Fitting a helix to a mixed surface on a DUF4911 protein

A surface that mixes oily side chains, acids and exposed backbone asks a binder to do several kinds of chemistry at once. The site here, formed by a helix and neighboring strands of a DUF4911 domain-containing protein from Chrysiogenaceae, posed that problem for a 91-residue minibinder. Every structure and binding effect described below was computed rather than measured.

The target sequence: MKELVYVCKVHSPQIMYVNSLLDSYEGIGIIRTVNEKTGDVVFYTTSDTAEALEHFLLSLDQECGIEIREIRQQEGLELIP

The starting binder: SRSEEIKILFYSRVMKLKMILRHKGIDDKDVNDAIKEAEDVLNSDEPVSEDVLIDLIEDIIGEIEGLIDDADERDKRHFRNLKRNFKEILN

A model of the two together, with the target as the first chain:
């Protein structure tokens, strides 16, 4: 299982709303605010839950807009057979 | 710079397009090829001209038009919104 990081920007006054909305979905990921003034946030999820997070992000984008700056895998955790 | 601003906007739109295609189960070779070409440029550290970025954007817009033609009415709205978002980069 890999950890996935979605580096995003949201409209800064809506960060609390985004937090609350994400919390209403059971176990799809967590959000961390990088800069509240600029709306820079990071979503953390896993390879098992990434599809659910992406559905959430697409829904959020349709509602209030989201900018995706980077998507990366955290490569420090490797599944060795 | 103008080229870097375009790259930032283009990257975000390409990622959203990929997510939408995955969610809808769409596997279209021409669209996938256009996305791959865009990703190669967007993920490179090499400088890229505005003209190259515009050409890539226009190619993706053309493929989205094909998706619109084949889509049901709900999907047409989503792809029209995506097309508009890509076209806005060109302004």
């Amino acid at each position: 299982m890999k950890e996935l990081v979605y580096v995003c920007k949201v409209h800064s006054p809506q960060i609390m709303y985004v937090n609350s909305l994400l919390d209403s979905y059971e176990g799809i990921g967590i959000i961390r605010t990088v800069n509240e003034k600029t709306g820079d946030v990071v979503f953390y999820t896993t390879s098992d839950t990434a599809e659910a997070l992406e559905h959430f992000l697409l829904s959020l984008d349709q509602e209030c807009g989201i900018e995706i700056r980077e998507i990366r895998q955290q490569e420090g955790l490797e599944l060795i057979p | 710079s103008r080229s870097e601003e375009i790259k930032i906007l283009f990257y975000s739109r390409v990622m959203k397009l990929k997510m939408i295609l995955r969610h809808k189960g769409i596997d279209d070779k021409d669209v996938n090829d256009a996305i791959k070409e865009a990703e190669d440029v967007l993920n490179s550290d090499e400088p890229v001209s505005e003209d190259v970025l515009i050409d890539l954007i226009e190619d993706i817009i053309g493929e989205i038009e094909g998706l619109i033609d084949d889509a049901d009415e709900r999907d047409k709205r989503h792809f029209r919104n995506l097309k508009r978002n890509f076209k806005e980069i060109l302004n």

The binder met the target with its first helix. Each step made one or two swaps in the parent sequence, the best design up to that point, and was compared with it.

The first step, H23Q, was predicted to improve binding. Histidine and glutamine both rested against the target's His55, so the contacts did not explain the gain, though a flexible amide may fit there more easily than a ring. Gln23 became part of the parent sequence.

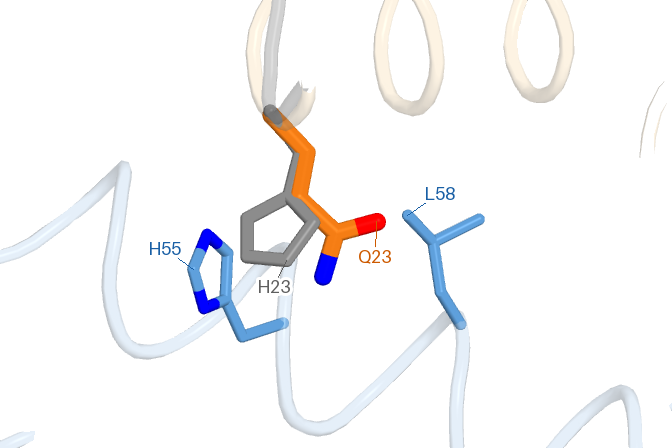
H23Q near the target's His55 and Leu58, with the old side chain gray, the new one orange and target residues blue. Throughout, dashed lines are the polar contacts of just the one model drawn; only those that persist from model to model count as bonds in the text.

R77K was predicted to be neutral. This position in the binder's fourth helix made no lasting contact with the target as either arginine or lysine, and Arg77 was kept.

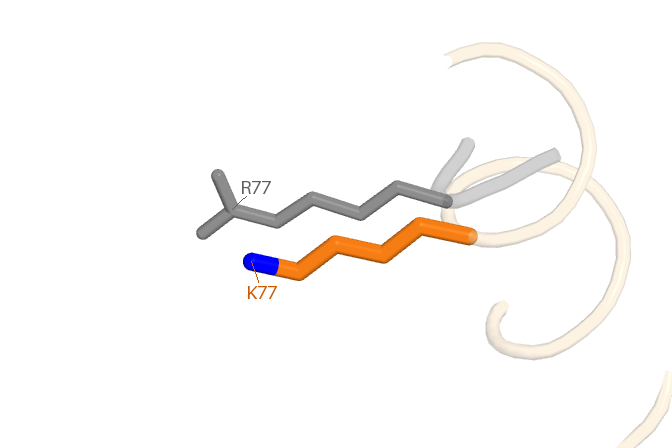
R77K, with no target residue close enough to be drawn.

With K16L, predicted affinity was far lower. The binder's Lys16 had lain against the target's Asp61 and Ile66, forming a salt bridge with the first and a hydrogen bond to the backbone of the second. Leucine's side chain can make neither bond, which probably explains why the variant could not be placed reliably on the target.

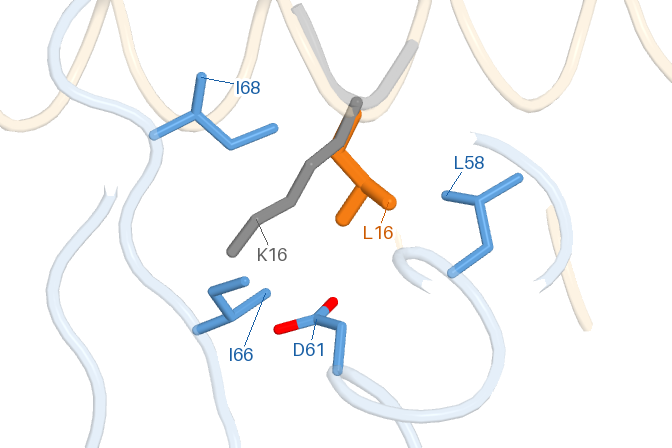
K16L laid onto the earlier design's pose, near the target's Leu58, Asp61, Ile66 and Ile68.

The pair I8Q and K16F was predicted to be strongly deleterious, and no dependable complex emerged. The binder's Ile8 had leaned on the target's Arg69. Phenylalanine at 16 removed the same charged group that leucine had, a plausible cause, but the two swaps could not be separated.

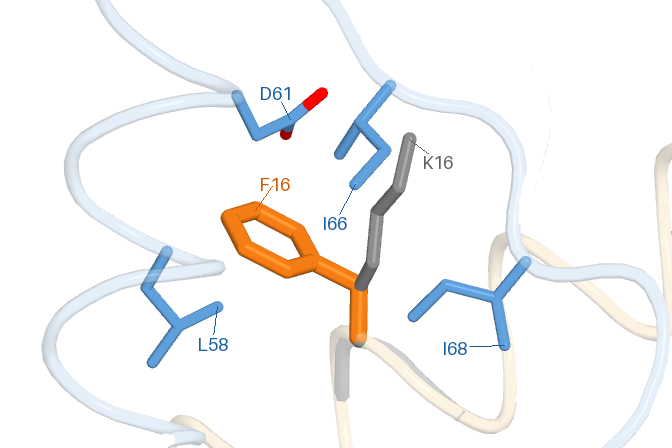
K16F laid onto the earlier design's pose, near the target's Asp61, Ile66 and Ile68.

Together, R22V and Q23N were predicted to bind much worse, leaving the binder's position uncertain. Valine could not keep the salt bridge from the binder's Arg22 to the target's Glu54, while asparagine shortened the side chain that reached the target's His55. Either could have contributed.

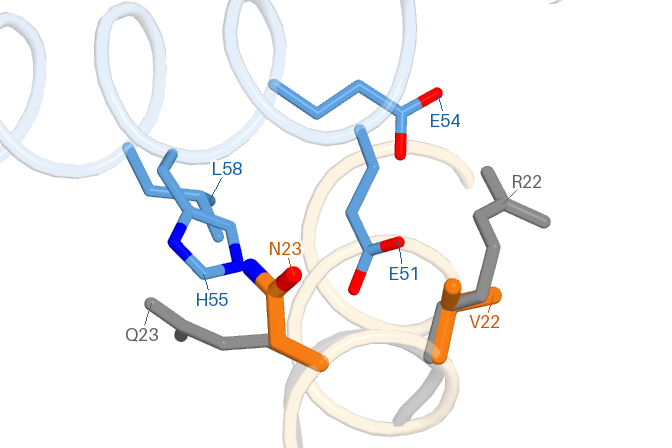
R22V and Q23N laid onto the earlier design's pose, near the target's Glu51, Glu54, His55 and Leu58.

S12N with Q23Y underperformed badly in silico and gave no trustworthy pose. The binder's small Ser12 had nestled against the target's Ile68 and hydrogen bonded to its backbone. Asparagine may have crowded that spot, or tyrosine may have been too bulky beside the target's His55.

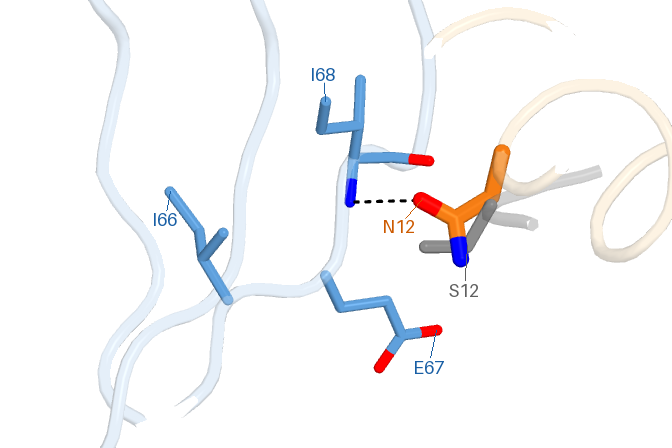
S12N near the target's Ile66, Glu67 and Ile68.

Y11N was predicted to impair binding severely. The binder's Tyr11 had stretched across the target's Ile68, Arg69 and Glu70 and made a hydrogen bond to the backbone of Ile71. The variant had no convincing docked position, probably because asparagine offers neither the ring's broad surface nor its reach.

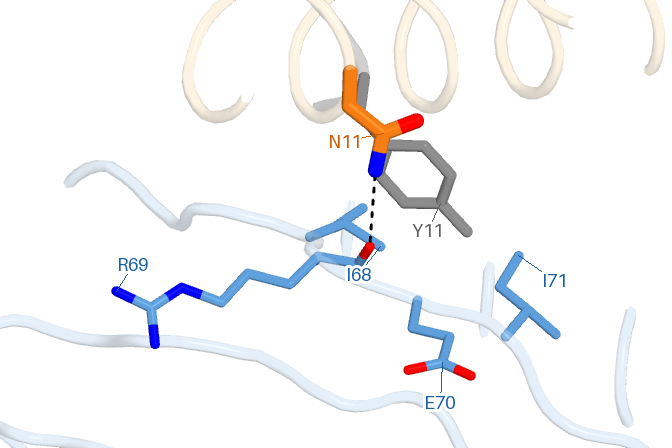
Y11N near the target's Ile68, Arg69, Glu70 and Ile71.

Predicted affinity was lower for Q23E. Glutamate formed a hydrogen bond to the target's His55 in place of glutamine's packing contact. One possible reason this did not pay is that it brought a negative charge toward a target helix already carrying Glu51, Glu54 and Asp61.

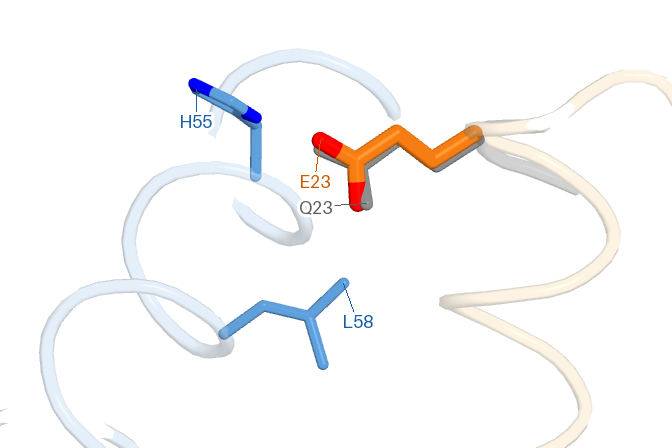
Q23E near the target's His55 and Leu58.

The next swap, M19I, was predicted to bind far worse. The binder's Met19 had touched the target's Tyr6, Glu54, Leu58 and Ile68, spanning helix and strands. Isoleucine kept Glu54 and Leu58 but lost the strand residues. Being hydrophobic was apparently not enough, since the shorter, branched side chain lacked methionine's reach.

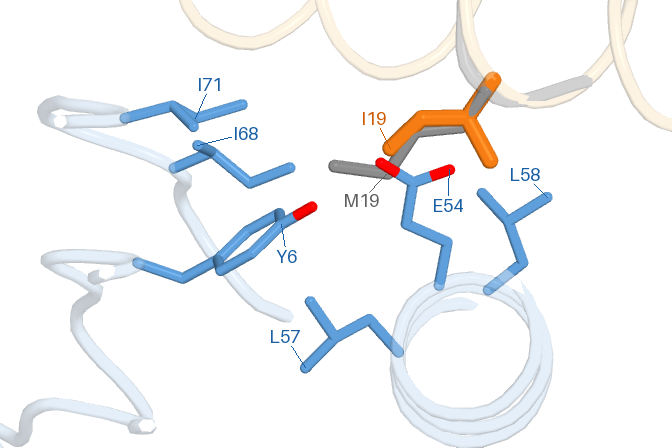
M19I near the target's Tyr6, Glu54, Leu58 and Ile68.

R22Q was predicted to be highly deleterious. Glutamine is fairly long and polar, but it has no charge to pair with the target's Glu54, and the model no longer settled on a pose. Because this swap came alone, it pointed to the salt bridge as an important anchor.

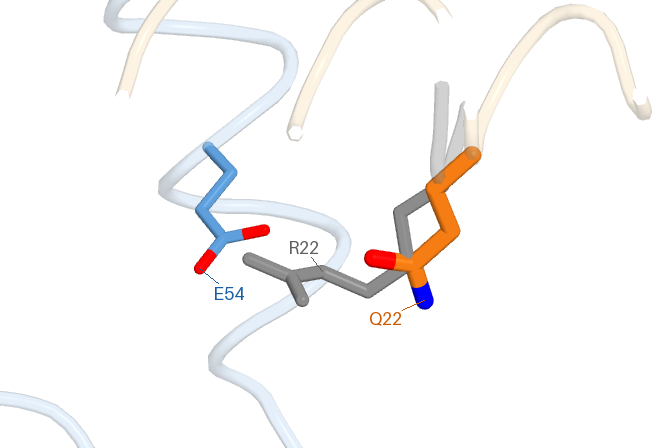
R22Q near the target's Glu54.

For M15F, predicted affinity was much lower. The binder's Met15 had fitted against the target's Ile68 and Ile71, whereas the phenylalanine variant could not be docked with any certainty. A rigid ring may be unable to follow a surface that a slender methionine can bend around.

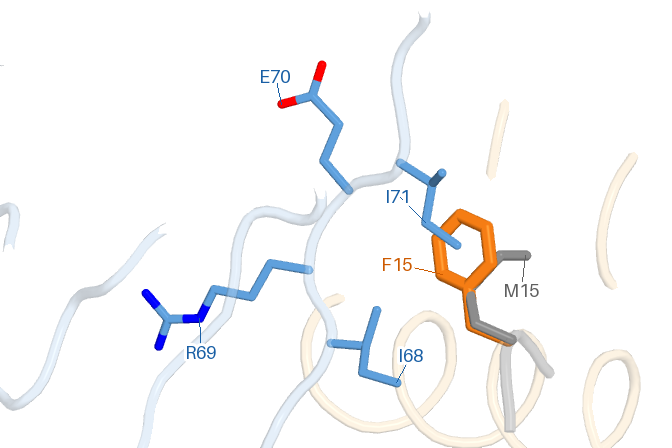
M15F near the target's Ile68, Arg69, Glu70 and Ile71.

Combining M15F with Q23W was also predicted to impair binding greatly, again without a reliable pose. Tryptophan replaced the glutamine beside the target's His55, but M15F had been enough to do such damage alone, so this step said little about tryptophan itself.

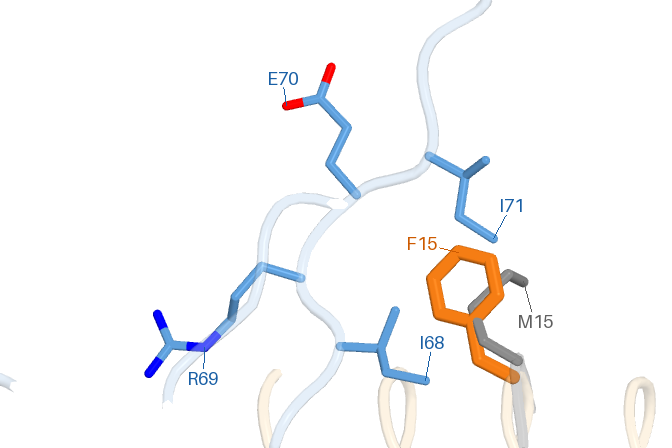
M15F, from the double swap, near the target's Ile68, Arg69, Glu70 and Ile71.

Y11F together with N81G underperformed in silico. Phenylalanine preserved the contacts with the target's Ile68, Arg69 and Glu70, but without a hydroxyl it lost the hydrogen bond to the Ile71 backbone. Position 81 had no sustained target contact before or after, although glycine could have loosened the binder's fourth helix. The missing bond was therefore a likely cause, but not an isolated one.

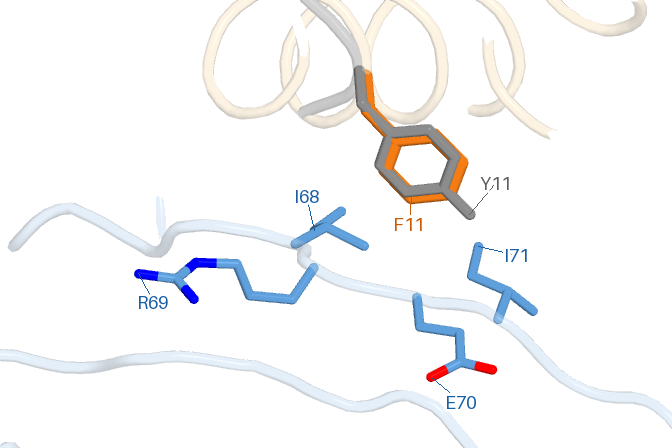
Y11F near the target's Ile68, Arg69, Glu70 and Ile71.

R13Q and R22K, made together, were predicted to be beneficial. Lysine kept the salt bridge to the target's Glu54, and the binder's position 13 had no steady hold on the target with either residue. The contacts thus showed no reason for the gain, and neither swap could take sole credit. Both entered the parent sequence alongside Gln23.

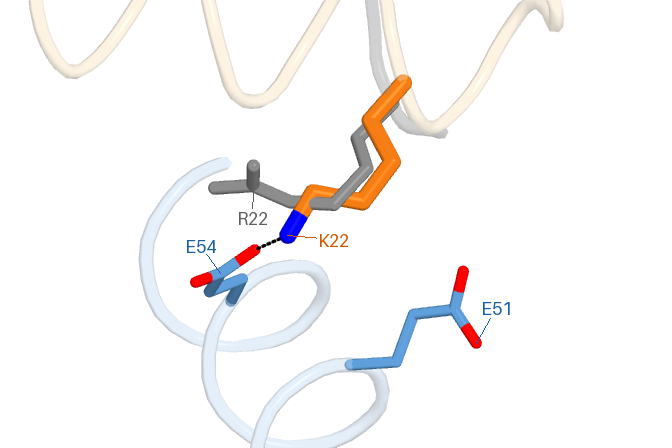
R22K near the target's Glu51 and Glu54.

The pairing of I8Y and K22Q was predicted to bind worse. Tyrosine lay against the target's Arg69 as isoleucine had, while glutamine gave up the salt bridge and only grazed the target's Glu51 and Glu54. Loss of the charge fitted the earlier R22Q result. The penalty was smaller this time, but whether Tyr8 or the changed parent sequence softened it was unclear.

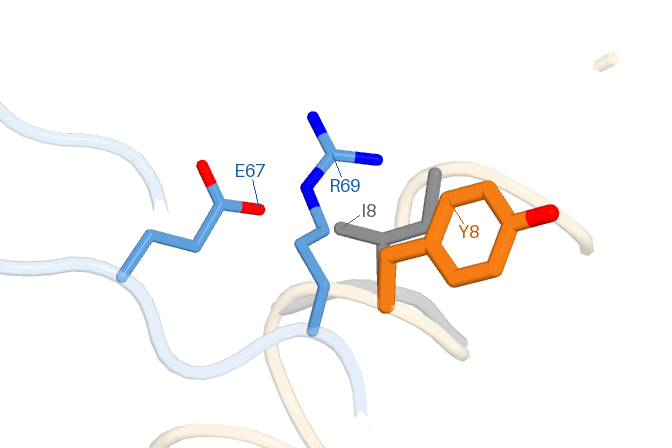
I8Y near the target's Glu67 and Arg69.

With M19Q, predicted affinity was far lower, and no credible pose remained. Glutamine approaches methionine in length, but it would put a polar amide among the target's Tyr6, Leu58 and Ile68. Taken with M19I, this suggested that the position needed both reach and a nonpolar end.

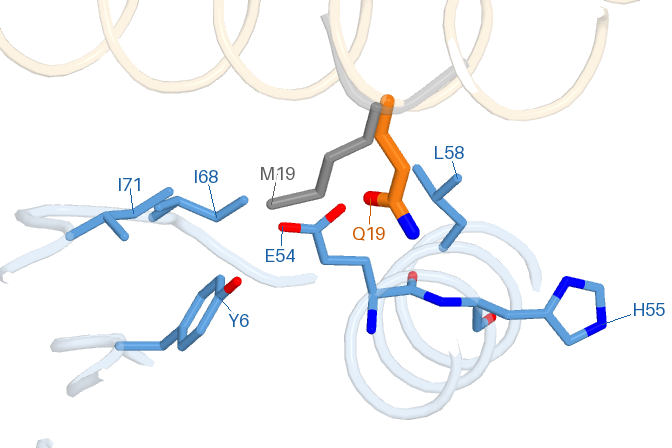
M19Q laid onto the earlier design's pose, near the target's Tyr6, Glu54, Leu58 and Ile68.

I20V left predicted affinity essentially unchanged. Valine still touched the target's Leu58, so isoleucine's extra carbon seemed to add little. The parent sequence retained Ile20.

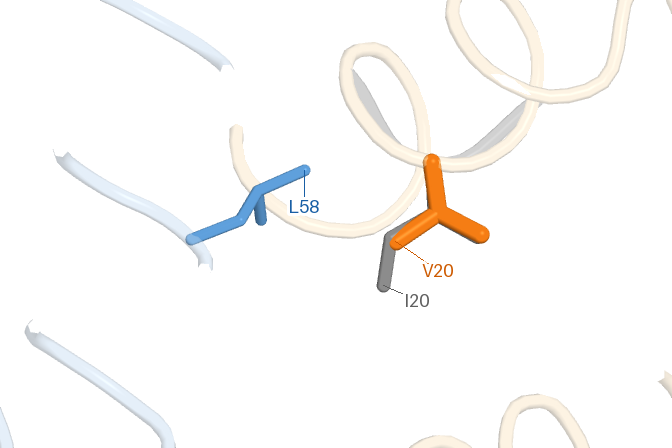
I20V near the target's Leu58.

The best design overall carried R13Q, R22K and H23Q, and was predicted to bind far better than the starting binder. Its interface was modelled with confidence, and in that model Gln23 both rested against the target's His55 and hydrogen bonded to it.

The final sequence: SRSEEIKILFYSQVMKLKMILKQKGIDDKDVNDAIKEAEDVLNSDEPVSEDVLIDLIEDIIGEIEGLIDDADERDKRHFRNLKRNFKEILN

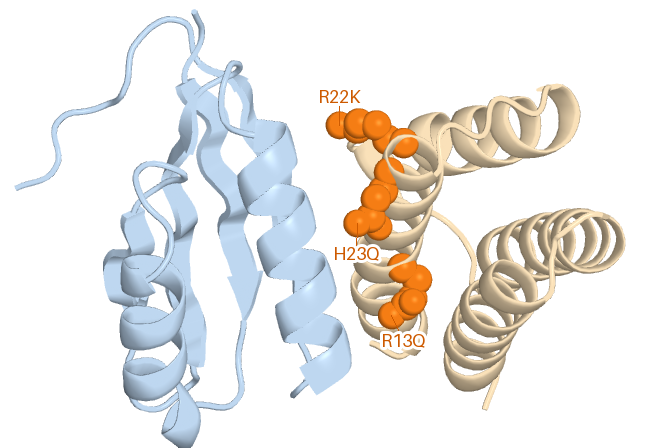
The whole final complex, with the target pale blue, the binder pale orange and the side chains changed by R13Q, R22K and H23Q as orange spheres.

For this target, the predictions favored a helix with flexible, nonpolar methionines at binder positions 15 and 19, the first against the target's Ile68 and Ile71 and the second reaching among Tyr6, Leu58 and Ile68. Beside them, they favored positive side chains facing the target's acids: Lys16 for Asp61, and lysine or arginine at 22 for Glu54. Along the target's exposed backbone, the best design kept the binder's Tyr11 bonded to Ile71, Ser12 to Ile68 and Lys16 to Ile66, although Ser12 was never changed alone. Glutamine was the preferred residue tried at 23, opposite the target's His55, and either isoleucine or valine served at 20.

The predictions argued against removing the charge at binder positions 16 or 22, replacing Tyr11 with a small polar residue, putting phenylalanine at 15, using a short branched or polar side chain at 19, and placing an acid at 23.